Shaping a minibinder to a TetR family regulator

The binder covers a largely helical surface of a TetR family transcriptional regulator from Actinomycetes, where hydrophobic patches lie beside a cluster of charged and polar side chains. It is an 84-residue minibinder with three helices and a loop between the second and third. Every structure and binding outcome here comes from computation, and none has been measured.

Target sequence: MPKTVDHETRQRELADAACAAIARHGLAGTTLAEIAAESGWSIGSIRHYFPNKDELITAALWRVGERVDQRIRHRTGDGMTLADLRTTALELLPLDDERRAEALVHLAFTAQAAVVPALAMSAEHAVQRLHAPLAARIAHAIETGELPPHLNADKEATRLRLLFDGLAVQLVTTPRTDSDTWVVELLDDHLRALVESAPPRSHR

Starting binder: MSLKEELRELQEELIKLLQELSKNKDKMSKEEIEKLKKKIEEVIKEIKKISNEIDKNDDDWPIDPDSIVIAALRLYYRDYIKDL

At the start, the binder's first helix meets target A118 and M121, and its second makes polar contacts around target N52, K53 and D54. The loop lays W61 and I63 against hydrophobic target residues, while the third helix stretches from target D54 to R129. Each step makes substitutions in the current lead, initially this design, and is compared with it.

The first step changes R to K at position 78, in the third helix. The model rates this more likely to bind, and it becomes the current lead. Both side chains rest against target W62. Nearby, binder D79 gains a hydrogen bond to target H125 and binder A72 reaches target L119, so the benefit may be indirect.

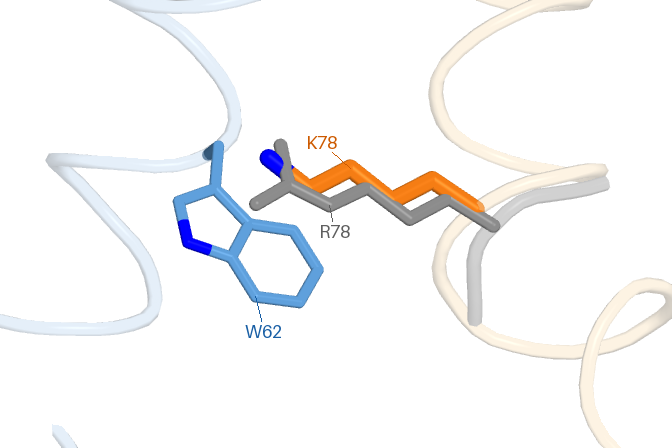
R to K at position 78 beside target W62, with the old side chain gray, the new one orange and target residues blue. The close-ups each come from a single predicted structure, whose polar contacts are dashed; the description keeps to bonds found in a majority of the models.

Changing S to A at position 51, in the second helix, brings a large predicted loss and is dropped. The serine touches target N52 and hydrogen bonds to target D54. Alanine lacks the hydroxyl for that bond, which may be why the model can no longer place the binder reliably.

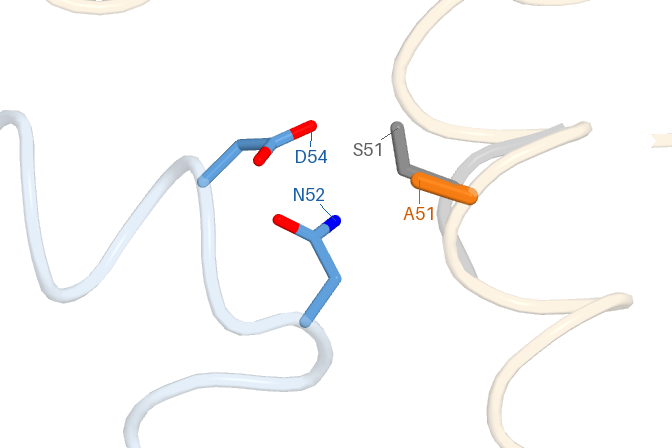
S to A at position 51, overlaid on the lead's pose near target N52 and D54.

Next come D to V at position 55 and I to S at position 70. The pair is less likely to bind, by the model, and is set aside. Binder D55 forms a salt bridge with target K53 and hydrogen bonds involving target R47 and K53, whereas valine only touches target N52. Binder S70 adds a hydrogen bond to target D54, apparently too little to compensate.

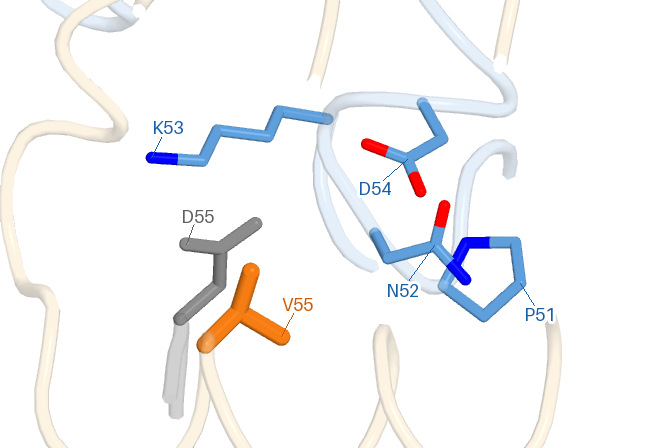
D to V at position 55, with target P51, N52, K53 and D54.

A to R at position 71 and Y to F at position 80 give a large predicted loss, so neither stays. In the lead, binder A71 sits against target I57 and T58, and binder Y80 against target H125. The variant's placement is uncertain. Crowding by the long, charged arginine is a plausible cause, though its effect is not isolated.

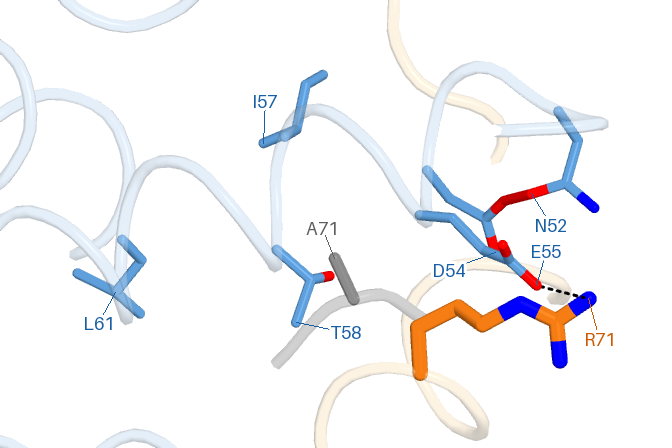
A to R at position 71, with target residues including I57, T58 and L61.

With Q to E at position 19 and I to F at position 63, the model predicts a gain, and both enter the current lead. Position 19 still touches target M121. In the loop, phenylalanine keeps the isoleucine's contacts with target I22, T30 and I57, gives up L27, and adds I35, K53, L56 and a backbone hydrogen bond with T30. The ring seems to fill this mostly hydrophobic pocket better, but the credit belongs to the pair. Binder D64 also gains a salt bridge with target K53.

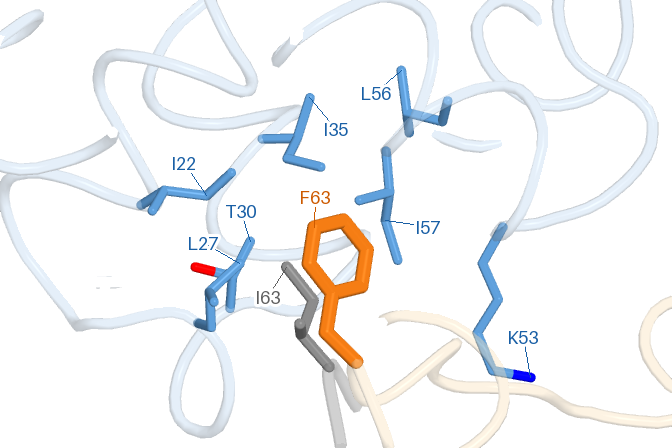
I to F at position 63, among target I22, L27, T30, I35, K53, L56 and I57.

L to Y at position 18 and S to Y at position 67 make the design much less likely to bind, by the model, and are discarded. Binder L18 touches target M121, while binder S67 lies against target K53 and hydrogen bonds to D54. The variant yields no dependable arrangement to inspect, though a bulky ring may not fit the serine's space.

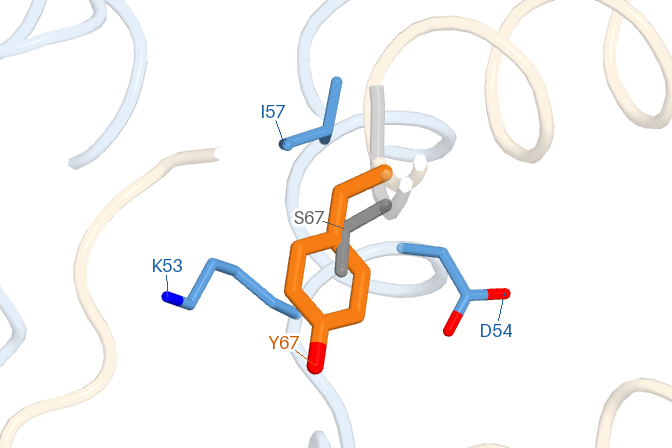
S to Y at position 67, near target K53, D54 and I57.

Another step pairs F to Y at position 63 with D to T at position 79. The result is a predicted loss, leaving the lead unchanged. Tyrosine leaves the phenylalanine's pocket for target L27 and A28 and a hydrogen bond to Q112, perhaps because its hydroxyl is awkward to bury. Threonine loses the aspartate's salt bridge with target R129 and hydrogen bond to H125. Either could be costly.

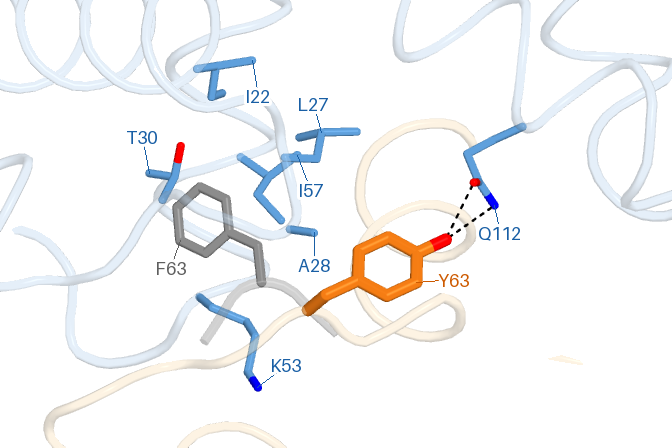
F to Y at position 63, with target residues including I22, L27, A28, I57 and Q112.

Four substitutions arrive together: E to P at position 19, S to A at 22, V to M at 69 and R to G at 74. They produce a large predicted loss and are all dropped. Methionine adds target A118 to the valine's contact with L119, but glycine removes the salt bridge to target E55, and alanine loses a faint contact with M121. Proline still touches target M121, though it and glycine both tend to destabilize helices.

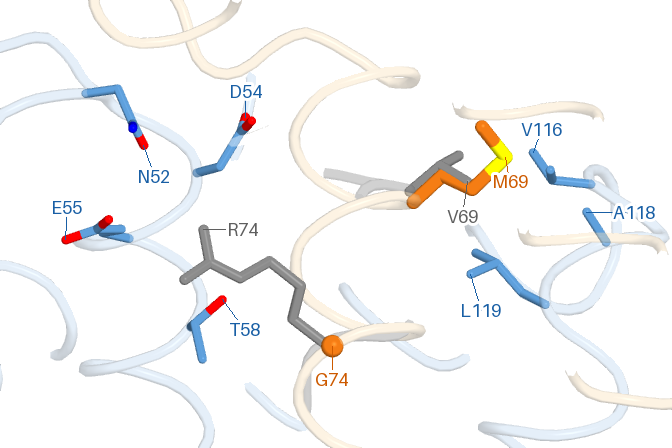
V to M at position 69 and R to G at 74, with target residues including E55, A118 and L119.

L to F at position 75 and K to Q at position 82 leave predicted binding about level, and the lead stays. Phenylalanine meets target L61 and W62 just as leucine does, so its extra bulk finds no new partner. Neither residue at position 82 has a lasting contact with the target.

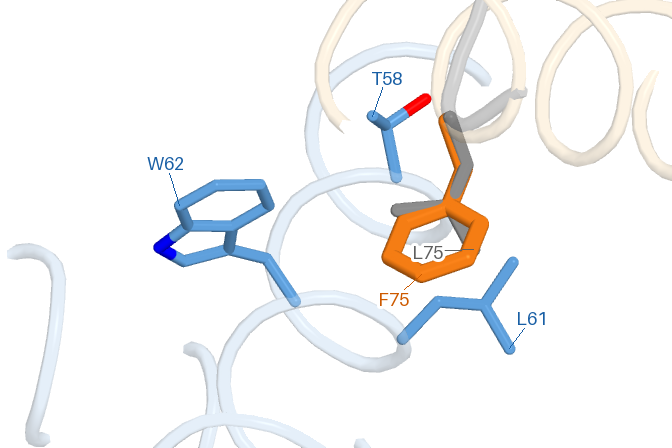
L to F at position 75, beside target T58, L61 and W62.

The next set is S to Y at position 22, N to T at 52, P to Q at 65 and Y to F at 76. This design is more likely to bind, by the model, and takes over as the current lead. Where serine only grazes target M121, tyrosine lies against M121 and E124 and hydrogen bonds to E124. Glutamine trades proline's faint contact with target Q112 for one with V116. Binder T52 preserves contacts with target P51 and N52, as binder F76 does with target M121, S122 and H125. The wider coverage may explain the gain, but no substitution is tested alone.

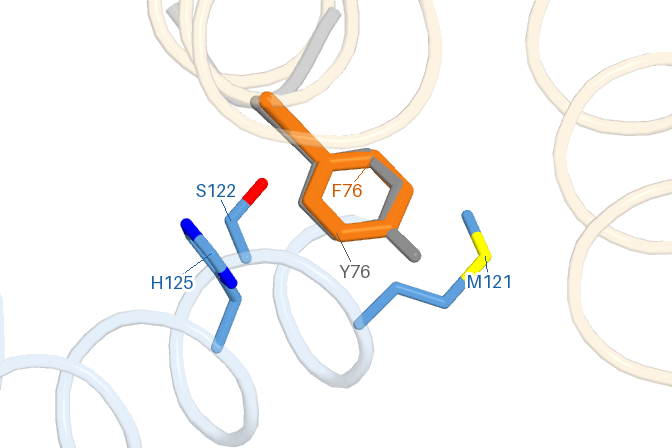
Y to F at position 76, against target M121, S122 and H125.

D to R at position 55, with V to L at position 69, causes a large predicted loss and is not kept. Leucine touches target L119 as valine does. Arginine, however, gives up the aspartate's salt bridge and hydrogen bonds and brings positive charge close to target K53, making repulsion a likely contributor.

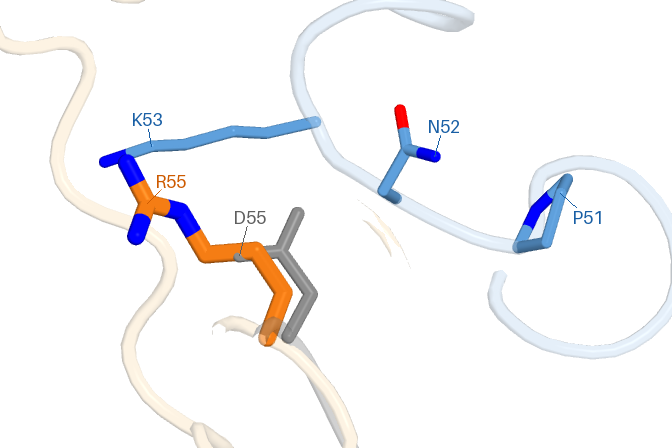
D to R at position 55, near target P51, N52 and K53.

On its own, A to V at position 71 is less likely to bind, by the model, so alanine stays. Valine adds target D54 and F109 to the contacts with I57 and T58. Yet binder S51 loses its hydrogen bond to target D54, and binder D58 its salt bridge with target K53. The branched side chain may nudge the binder away from these polar partners.

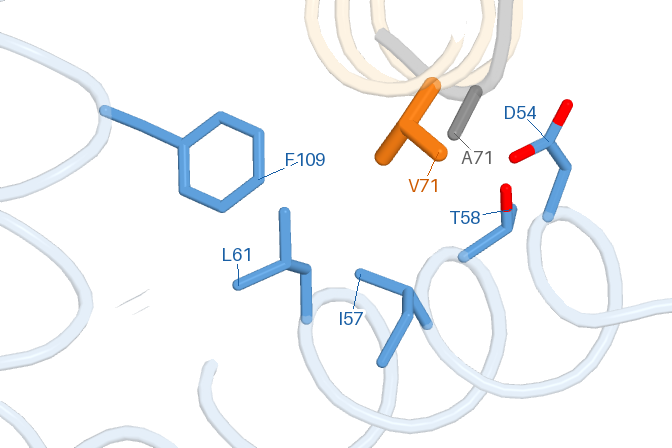
A to V at position 71, among target D54, I57, T58, L61 and F109.

F to Y at position 63 returns alongside I to V at 68, A to F at 71 and K to T at 78. The model predicts a large loss, and the lead is retained. Tyrosine again leaves the pocket, valine shifts from target L27 and A28 to Q112, and threonine keeps the contact with target W62. Binder F71 meets target I57 and L61 instead of I57 and T58. The outcome fits a shortage of room at 71, without singling it out.

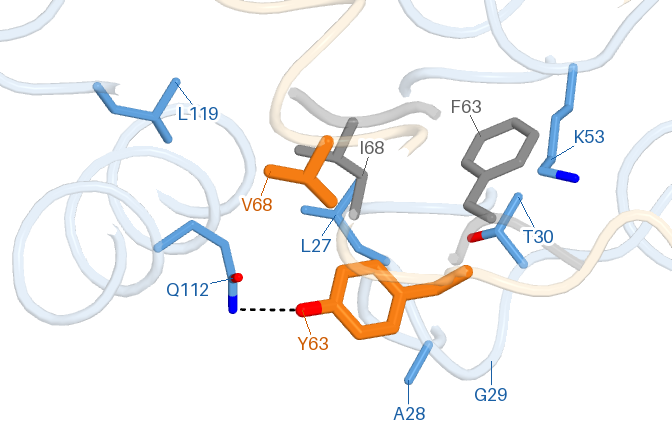
F to Y at position 63 and I to V at 68, with target residues including L27, A28, T30 and Q112.

In the loop, D to W at position 58 and D to Y at position 60 yield a large predicted loss and are left behind. Binder D58's salt bridge with target K53 goes, as do binder D60's hydrogen bonds to the backbone of target L32 and A33. Tyrosine only brushes target T31. The new tryptophan touches target L32, R47, N52, K53 and L56, while binder W61 loses L32, suggesting that the rings compete for space.

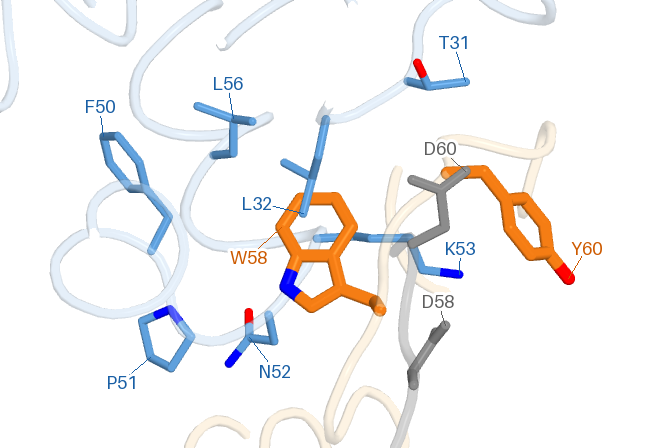
D to W at position 58 and D to Y at 60, with target residues including T31, L32, K53 and L56.

D to E at position 83 makes no appreciable predicted difference and is not adopted. Near the binder's C terminus, neither side chain holds a contact with the target, and the charge is unchanged.

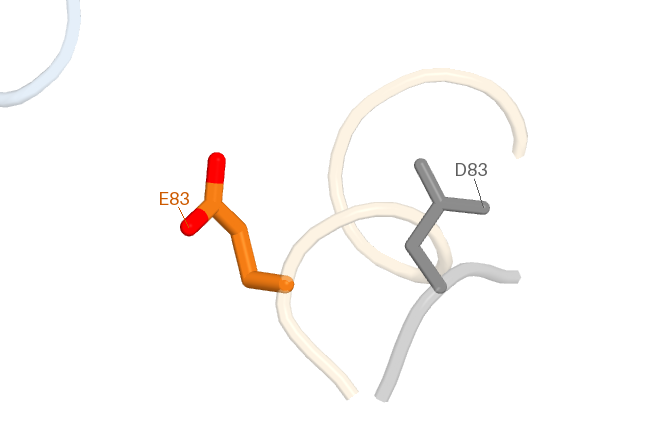
D to E at position 83, with the old binder overlaid on the new pose and no target residue close enough to draw.

P to R at position 62 and A to G at position 71 give a predicted gain and form the new current lead. Proline only skims the target, whereas arginine lies against target G29 and T31 and hydrogen bonds to the G29 backbone. Glycine exchanges alanine's contacts with target I57 and T58 for a backbone hydrogen bond to T58, perhaps letting the helix settle closer. Either may help, even as binder S67 loses its hydrogen bond to target D54.

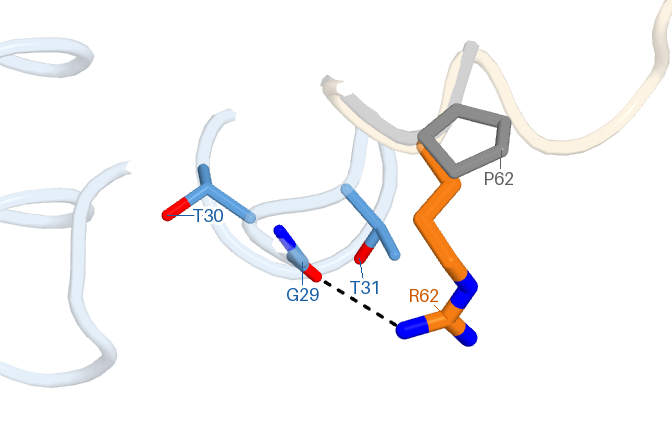
P to R at position 62, beside target G29, T30 and T31.

After Y to R at position 22 and A to V at position 72, the design is about as likely to bind, by the model, and the lead stands. Arginine keeps target M121 and replaces the hydrogen bond to E124 with a salt bridge. Valine firms up alanine's faint contacts with target F109 and L119, with no evident net benefit.

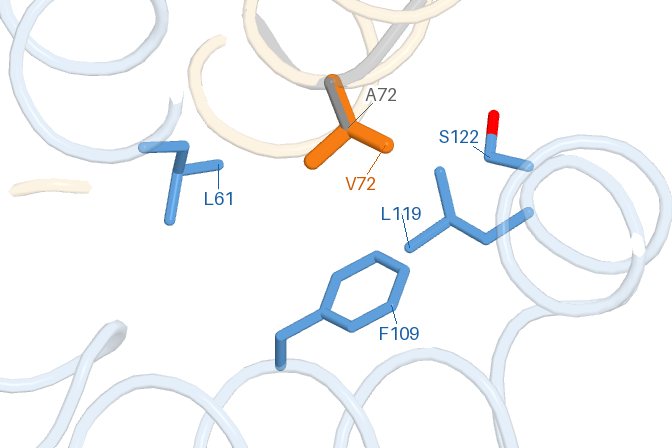
A to V at position 72, among target L61, F109, L119 and S122.

L to E at position 18 and D to N at position 55 are roughly neutral in the prediction and are not carried forward. Position 18 still touches target M121. Asparagine loses the salt bridge with target K53 but keeps the hydrogen bonds that valine and arginine lack, while binder D64 picks up a salt bridge to that lysine. Hydrogen bonding may therefore matter more at 55 than negative charge.

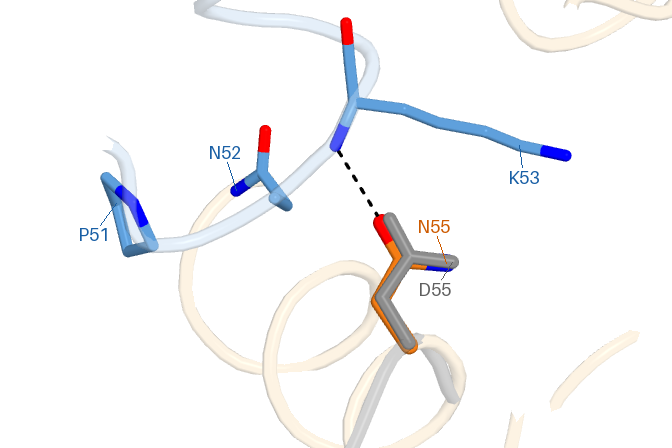
D to N at position 55, near target P51, N52 and K53.

The best design overall is the lead that acquired R62 and G71, also carrying E19, Y22, T52, F63, Q65, F76 and K78. Its interface is confidently modelled, and it is predicted to be much more likely to bind than the starting design.

Final binder: MSLKEELRELQEELIKLLEELYKNKDKMSKEEIEKLKKKIEEVIKEIKKISTEIDKNDDDWRFDQDSIVIGALRLFYKDYIKDL

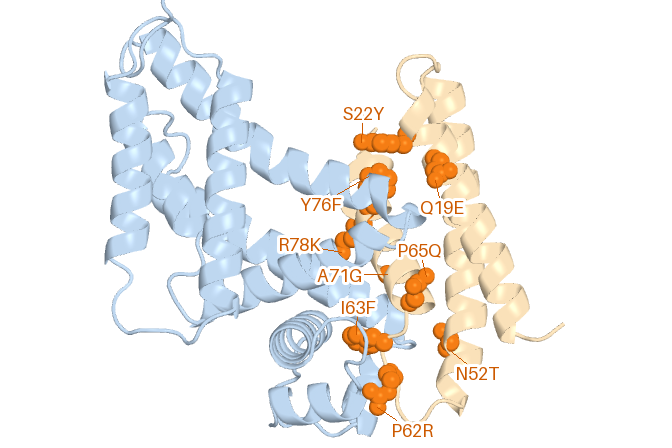
The final complex, with the target pale blue, the binder pale orange and side chains that differ from the start as orange spheres.

The predictions favor a binder with aromatic loop anchors: W61 against target L32, P51 and L56, and F63 in the pocket around target I22, I35 and I57. Around target R47, N52, K53 and D54, they favor compact polar groups, with serine at binder position 51, aspartate or asparagine at 55, and aspartates at 58 and 60. The third helix does best with glycine or alanine at 71, hydrophobic residues at 75 and 76, and charged partners for target E55 and R129, supplied by binder R74 and D79. At the edges, the favored designs have lysine at 78, arginine at 62 and a side chain at 22 that reaches target E124.

The same predictions argue against removing the hydroxyl at binder position 51 or adding bulk at 71. With less certainty, since these substitutions come in groups, they also disfavor valine or arginine at 55, tyrosine at 63, large rings at 58, 60 or 67, and proline at 19 or glycine at 74.